# Swapping side chains on a nanobody against a Zooshikella DUF503 protein

Our target was a DUF503 domain-containing protein from Zooshikella: MHIRLIIFSLQLPGCRSLKEKRQRMAGFKDKFGRLSNVAVTESDYHNSHDLAEWNAVIISKDKQTIERITSQIESGLTSMDVVITEVKSEWI

We started from this nanobody, numbered sequentially like the target: QVQLVESGGGLVQAGGSLRLSCAASGSIGDFIQAGWYRQAPGKQRELVAAIINTGRIFYADSVKGRFTLSRDNAKNTVYLQMNSLKPEDTAVYYCNVYLSRFYWGQGTQVTVSS

This is the structural model for those sequences.
């Protein structure tokens, strides 16, 4: 069984309120948080309207499946009008 | 692997223009995002402009309306057109691409004299 932790640091250009930030990022949690082998949570910058940090944890027997899901998450983030500024990852 | 080569930096008078180029050794159509960052001496690196995989382009508020990011897929190149340059735009400009990880260019110096 393989487990991957990924930490995404994000900027939200043009976002001017915490309410707007939460609305943009709600689609992310709804899309990826419902997957049975993926957990996502906001881990920092809760009081910033234009910065965010999100953690994703992915579990699977197959590392290739985890890599595919990672790519889906990355594409999903940028499709929500956010810019990825840093990514840290590790296998647990 | 992706290699990035920046060009087009230099010394220019305030109010002038420069065009930065970033040639990539891989297809930039496969990227998750690509863009330009800058860093002035003693300051943190800041986002200038980015294009994401949907084709949308974002600008820092300080450059909006003056800088234009574009790409030419045939030349595998991303451009930053910088107009109405100000002394506060003086920095090293870095091209970057995200494709499973970040790739960075070496940086090109832009100096705007008053």
């Amino acid at each position: 069984m393989h487990i991957r932790l990924i930490i995404f640091s994000l900027q939200l250009p043009g976002c001017r309120s915490l309410k707007e930030k939460r609305q943009r990022m709600a689609g992310f949690k709804d899309k990826f948080g419902r997957l049975s082998n993926v957990a996502v949570t906001e881990s920092d910058y809760h009081n910033s309207h234009d910065l965010a940090e999100w953690n994703a944890v992915i579990i699977s027997k197959d590392k290739q499946t985890i890599e595919r899901i990672t790519s889906q998450i990355e594409s999903g983030l940028t499709s929500m009008d956010v810019v990825i500024t840093e990514v840290k990852s590790e296998w647990i | 692997q992706v290699q990035l080569v920046e060009s087009g930096g230099g010394l220019v008078q305030a109010g002038g223009s420069l065009r930065l180029s970033c040639a990539a050794s891989g297809s930039i159509g496969d990227f998750i995002q690509a863009g330009w960052y800058r860093q002035a001496p003693g300051k943190q690196r800041e986002l200038v402009a980015a294009i994401i995989n949907t084709g949308r382009i974002f600008y820092a508020d300080s450059v909006k309306g003056r800088f234009t990011l574009s790409r030419d897929n045939a030349k595998n190149t991303v451009y930053l057109q910088m107009n109405s340059l100000k002394p506060e735009d003086t920095a090293v400009y870095y091209c970057n691409v995200y494709l499973s990880r970040f790739y960075w260019g070496q940086g090109t110096q832009v100096t705007v004299s008053s």

All structures and effects on binding were computed with a model, and none was measured.

## N to S at position 53, R to G at 56, F to V at 58

We began with three swaps in the binder's CDR2. N53 had hydrogen-bonded to the target's T78, R56 had formed a salt bridge with D81, and F58 had rested against P13 and D81.

Predicted binding was reduced, so the starting design remained the parent. S53 kept the hydrogen bond and V58 still reached P13, but neither G56 nor V58 held D81. Uncovering that aspartate may have been costly, though we could not single out one swap.

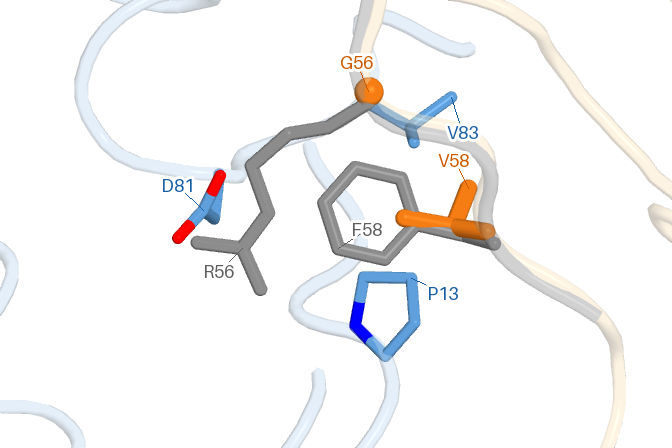
F to V at 58 and R to G at 56 beside target P13, D81 and V83, with old side chains gray, new ones orange and target residues blue. Dashes in these pictures mark polar contacts in a single prediction; a bond that most other predictions lack is treated as absent in the text.

## I to K at position 32

In CDR1, the binder's I32 had leaned on E74 and T78 of a target helix. With lysine there, predicted binding was essentially unchanged, and we kept the parent. K32 hydrogen-bonded to S71 and lay along S71, E74 and S75, perhaps just making up for the lost T78 contact.

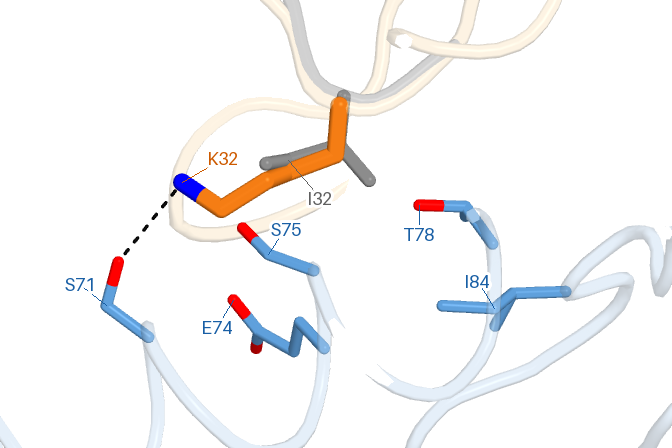
I to K at 32, with target S71, E74, S75, T78 and I84.

## I to L at position 32

Now take the same isoleucine, against the target's E74 and T78, and make it leucine. This variant was superior by the score and became the parent. L32 touched E74 and S75, while the binder's T54 let go of S79. Leucine's different branching may fit the helix more comfortably, but the contacts alone did not explain the gain.

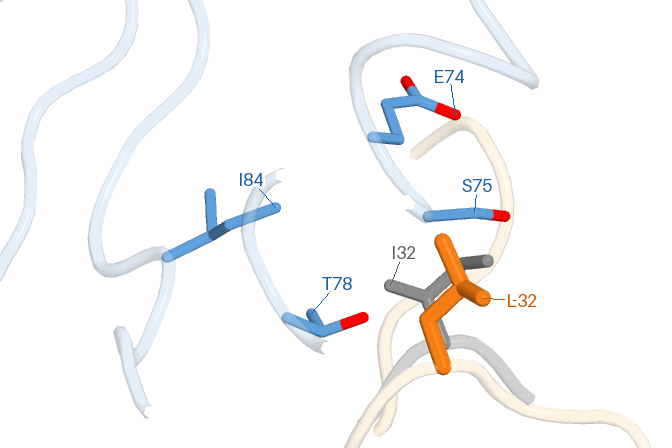
I to L at 32, with target E74, S75, T78 and I84.

## R to N at position 56

This swap removed the binder arginine that paired with D81 in a target loop. The score barely moved, and the parent stayed. N56 hydrogen-bonded to the same aspartate, which suggests that a neutral polar partner could stand in for the salt bridge.

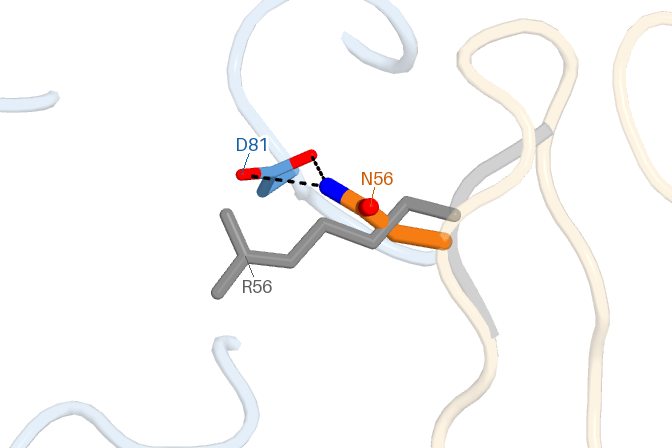
R to N at 56, with target D81.

## N to E at position 53

The binder's N53 had offered a hydrogen bond to the target's T78. The glutamate variant was inferior by the score. Notice that E53 bonded to both S75 and T78, so an extra bond was no guarantee of progress. A negative charge may have been unwelcome near the target's acidic E74 and D81.

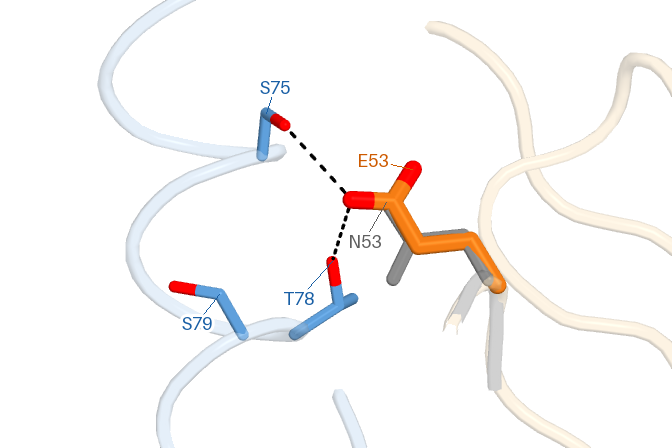
N to E at 53, with target S75, T78 and S79.

## F to Y at position 58

Here a hydroxyl was added to the binder ring that lay against the target's P13 and D81. Predicted binding held level, leaving the parent in place.

Y58 kept P13 and exchanged D81 for a hydrogen bond with Q11. Nearby, the binder's I52 moved from T78 to V83, and T54 touched S79 and bonded to D81. These gains and losses apparently balanced.

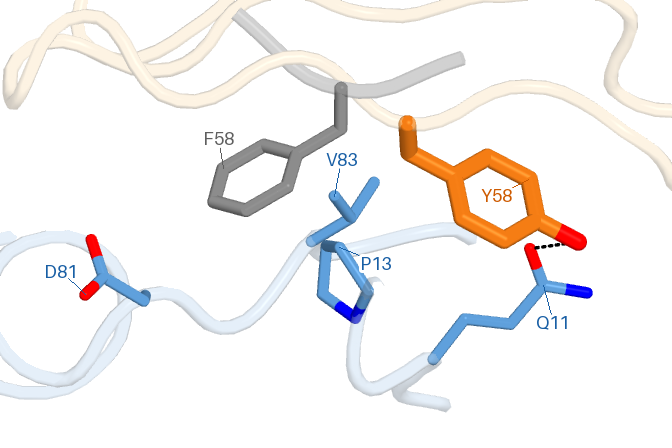
F to Y at 58, with target Q11, P13, D81 and V83.

## L to Y at position 32

The parent's L32 had sat against the target's E74 and S75. Tyrosine in its place reduced predicted binding. Y32 touched the same pair, and the binder's Q33 even gained V83, so the contacts offered no clear explanation. A large, rigid ring may have suited the helix less well.

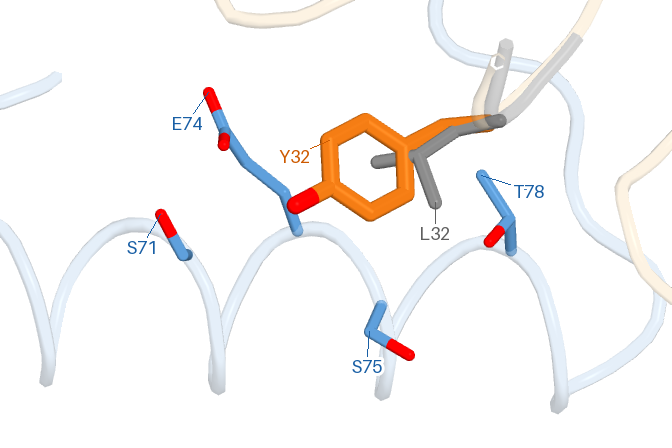
L to Y at 32, with target S71, E74, S75 and T78.

## Q to S at position 33

Next door, the binder's Q33 had lain against I84 in a target strand and hydrogen-bonded to its backbone. Serine proved inferior by the score. S33 made no lasting contact, presumably because it was too short to reach the strand.

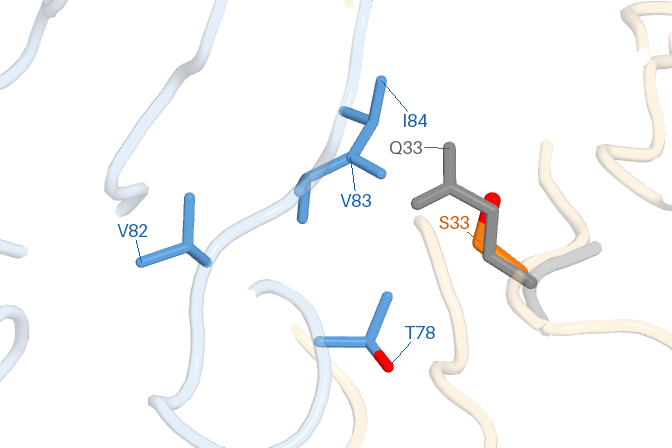
Q to S at 33, with target T78, V82, V83 and I84.

## A to W at position 50

The methyl group of A50, in the binder's CDR2, had touched the target's V83. When it became tryptophan, predicted binding was reduced. W50 still met only V83, so the added bulk found no new partner and may have crowded a snug spot.

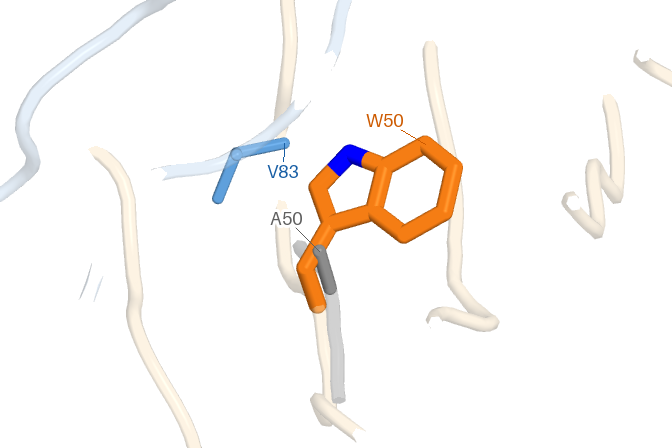
A to W at 50, with target V83.

## L to R at position 32

We returned to the binder's L32, on the target's E74 and S75, with an arginine. By the score, this variant was inferior to the parent.

Yet R32 formed a salt bridge with E74, hydrogen-bonded to S71 and S75, and touched T78. Such bonds may not have repaid the cost of taking a charged group out of water. Lysine, too, had added polar contact here without benefit.

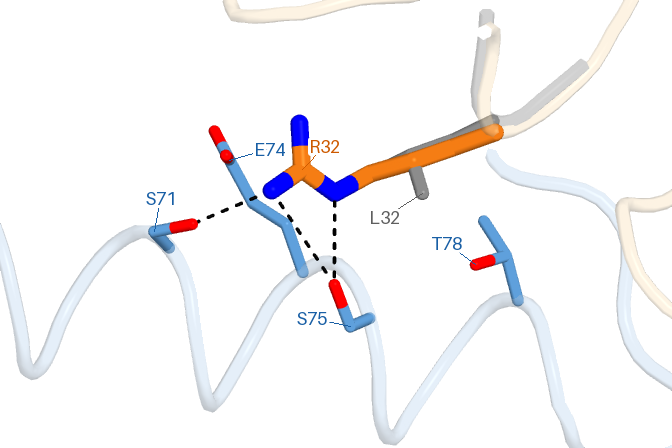
L to R at 32, with target S71, E74, S75 and T78.

## Y to D at position 98

In CDR3, the binder's Y98 had spanned the target's helix and strand, hydrogen-bonding to E74 and nestling against E74, I84 and V87. With aspartate, predicted binding was sharply reduced.

D98 held on to nothing, and the binder's F102 lost T85. The swap removed a broad ring from a partly hydrophobic patch and put a negative charge near E74, and both probably hurt.

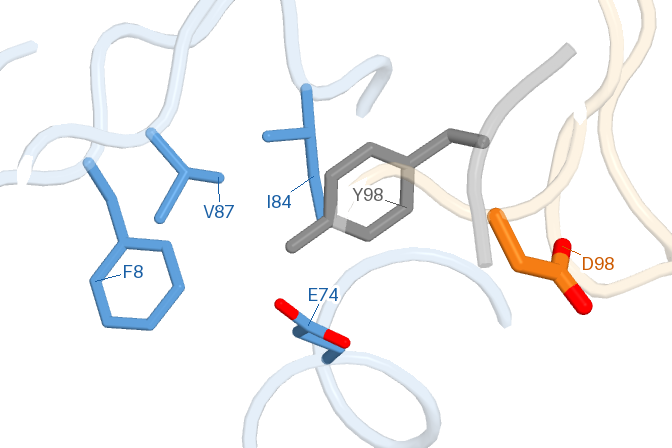
Y to D at 98, with target F8, E74, I84 and V87.

## I to N at position 52

The binder's I52 had rested on T78, near the end of the target helix. Asparagine improved predicted binding, and this variant, carrying L32 and N52, became the parent.

N52 kept that contact and hydrogen-bonded to the backbone of T78 and M80. The binder's L32 and N53 also settled against T78, and Q33 against V83. Helix ends often leave backbone groups unpaired, and an amide can satisfy them where isoleucine cannot, which likely helped.

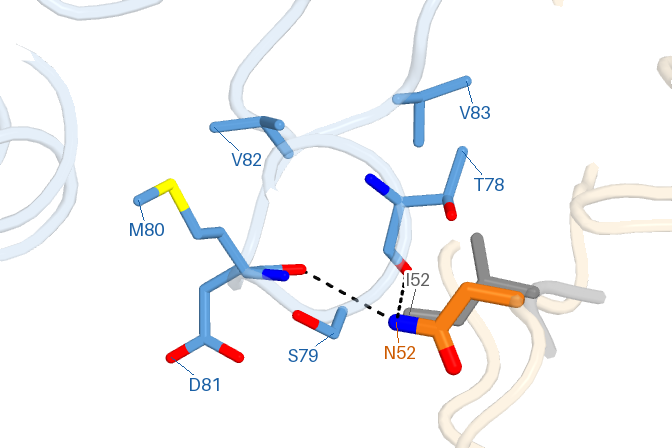
I to N at 52, with target T78, S79, M80, D81, V82 and V83.

## R to H at position 56, F to R at 58, F to L at 102

In this parent, R56 had paired with the target's D81, F58 had covered P13, D81 and V83, and F102 in CDR3 had lain along I84, T85 and E86. Together, the swaps were inferior by the score.

H56 only grazed D81. R58 took over the salt bridge and kept P13, but approached the target's positively charged R24, while L102 retained only E86. Charge repulsion and the loss of both rings could each have contributed.

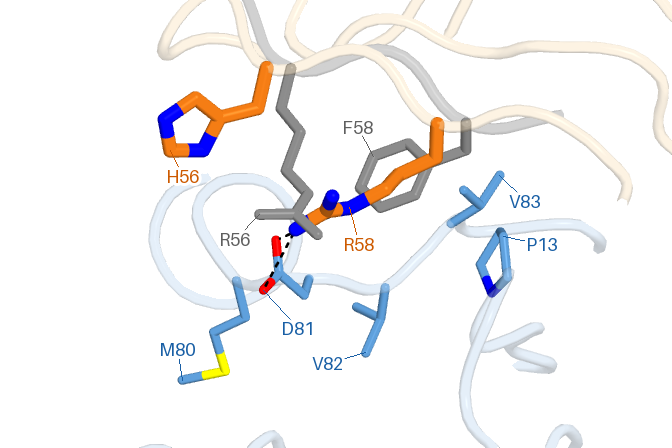
F to R at 58 and R to H at 56, with target P13, M80, D81, V82 and V83.

## S to R at position 100

S100, in the binder's CDR3, had only brushed the target's E74. Arginine made no real difference to predicted binding, and the parent was retained. R100 hardly reached E74 either, so its charge seemed to go unused. The binder's L32 lost S75 and N52 lost its M80 bond, at no evident net cost.

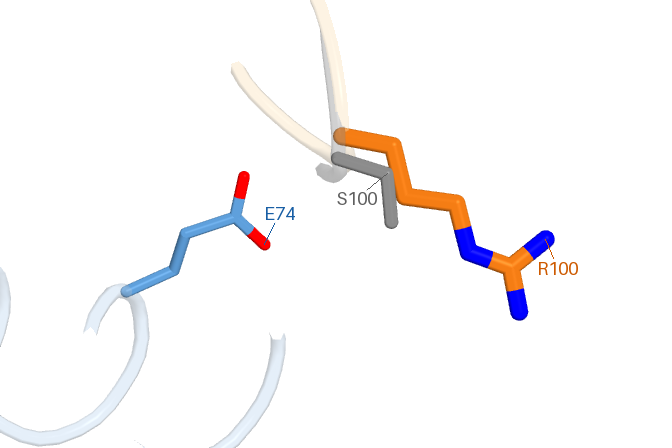
S to R at 100, with target E74.

## N to D at position 52, R to F at 56, Y to D at 98

The binder's N52 had bonded to the target backbone at T78 and M80, R56 had paired with D81, and Y98 had engaged E74, I84 and V87. This variant was far inferior by the score.

The model could not place it reliably, leaving no new contacts to interpret. D98 had already been very costly alone and may have sufficed, although D52 also lacked the amide that donates hydrogen bonds.

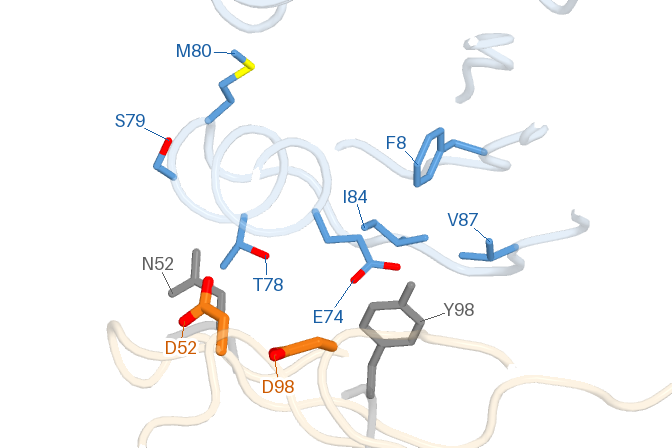
N to D at 52 and Y to D at 98, with target F8, E74, T78, S79, M80, I84 and V87.

## N to G at position 53

What about removing the side chain of the binder's N53, which had touched and hydrogen-bonded to the target's T78? Predicted binding was about the same, and the parent stood. G53 scarcely met T78, and the L32 contact with S75 and the N52 bond to M80 dropped away. The asparagine at 53 therefore looked dispensable.

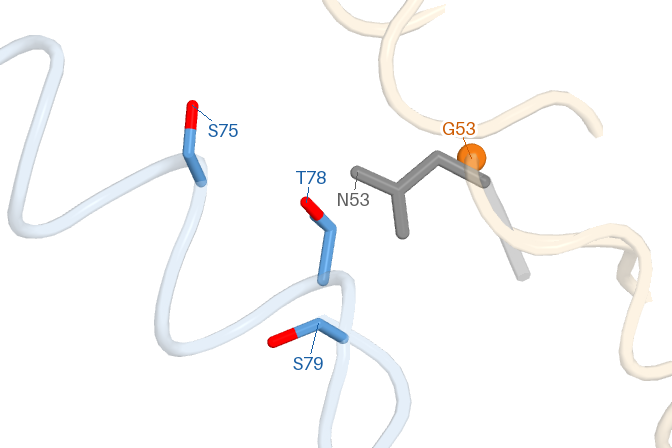
N to G at 53, with target S75, T78 and S79.

## N to L at position 53, Y to F at 98, F to P at 102

Before these swaps, the binder's N53 had bonded to the target's T78, Y98 had bonded to E74, and F102 had covered I84, T85 and E86. Predicted binding was greatly reduced.

F98 kept the ring contacts but lost the hydrogen bond, L53 merely skimmed T78, and P102 just brushed V87. The binder's Y37 picked up T85, while L32 lost S75 and N52 no longer rested on T78. Weakening both CDR3 contacts was a plausible cause, though no swap was isolated.

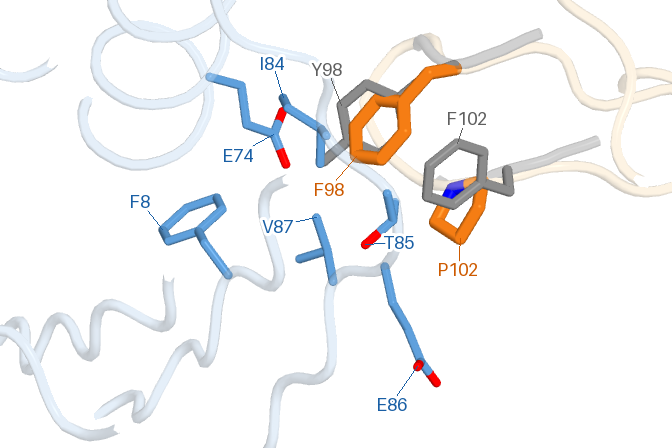
Y to F at 98 and F to P at 102, with target F8, E74, I84, T85, E86 and V87.

## D to S at position 30, N to A at 53, S to G at 100

The binder's D30, in CDR1, had made no stable contact, N53 had bonded to the target's T78, and S100 had grazed E74. This combination was superior by the score and became the parent.

S30 stayed clear of the target and G100 remained marginal, while A53 made a backbone-to-backbone hydrogen bond with T78. That bond, or shedding a negative charge near an acidic surface, may have helped, but the credit could not be divided.

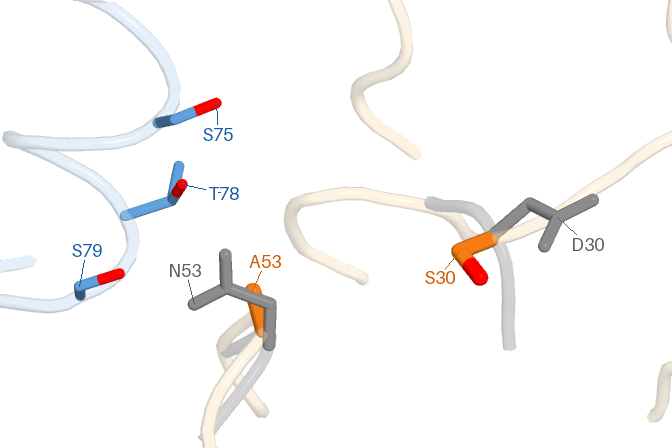
N to A at 53 and D to S at 30, with target S75, T78 and S79.

## What this target wanted from a binder

That last variant was the best overall. It carried S30, L32, N52, A53 and G100, was far superior to the start by the score, and had a confidently predicted interface.

Its sequence was: QVQLVESGGGLVQAGGSLRLSCAASGSIGSFLQAGWYRQAPGKQRELVAAINATGRIFYADSVKGRFTLSRDNAKNTVYLQMNSLKPEDTAVYYCNVYLGRFYWGQGTQVTVSS

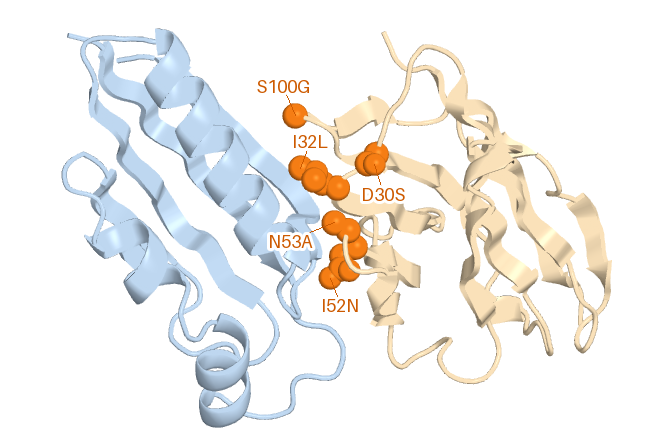
The whole final complex, with the target pale blue, the binder pale orange and side chains that differ from the start as orange spheres.

So what did the predictions favor? Along the target helix, they favored leucine at binder position 32 against E74 and T78, then asparagine at 52 and a small residue at 53 to meet the backbone near the helix end. Tyrosine at 98 tied E74 to the neighboring strand. On that strand, Q33 reached the I84 backbone and a small A50 fitted against V83. F102 covered I84 to E86, though it was never tested alone.

Toward the target's loops, the predictions accepted phenylalanine or tyrosine at 58 over P13, and arginine or asparagine at 56 beside D81. The binder's framework L47, on Q11 and V83, and D61, paired with R16, were never varied.

Above all, the predictions argued against aspartate at 98. They also disfavored glutamate at 53, serine at 33, tryptophan at 50, and tyrosine or arginine at 32. Extra side-chain hydrogen bonds often brought no predicted gain, so look first for a close fit and for pairing with the target's backbone.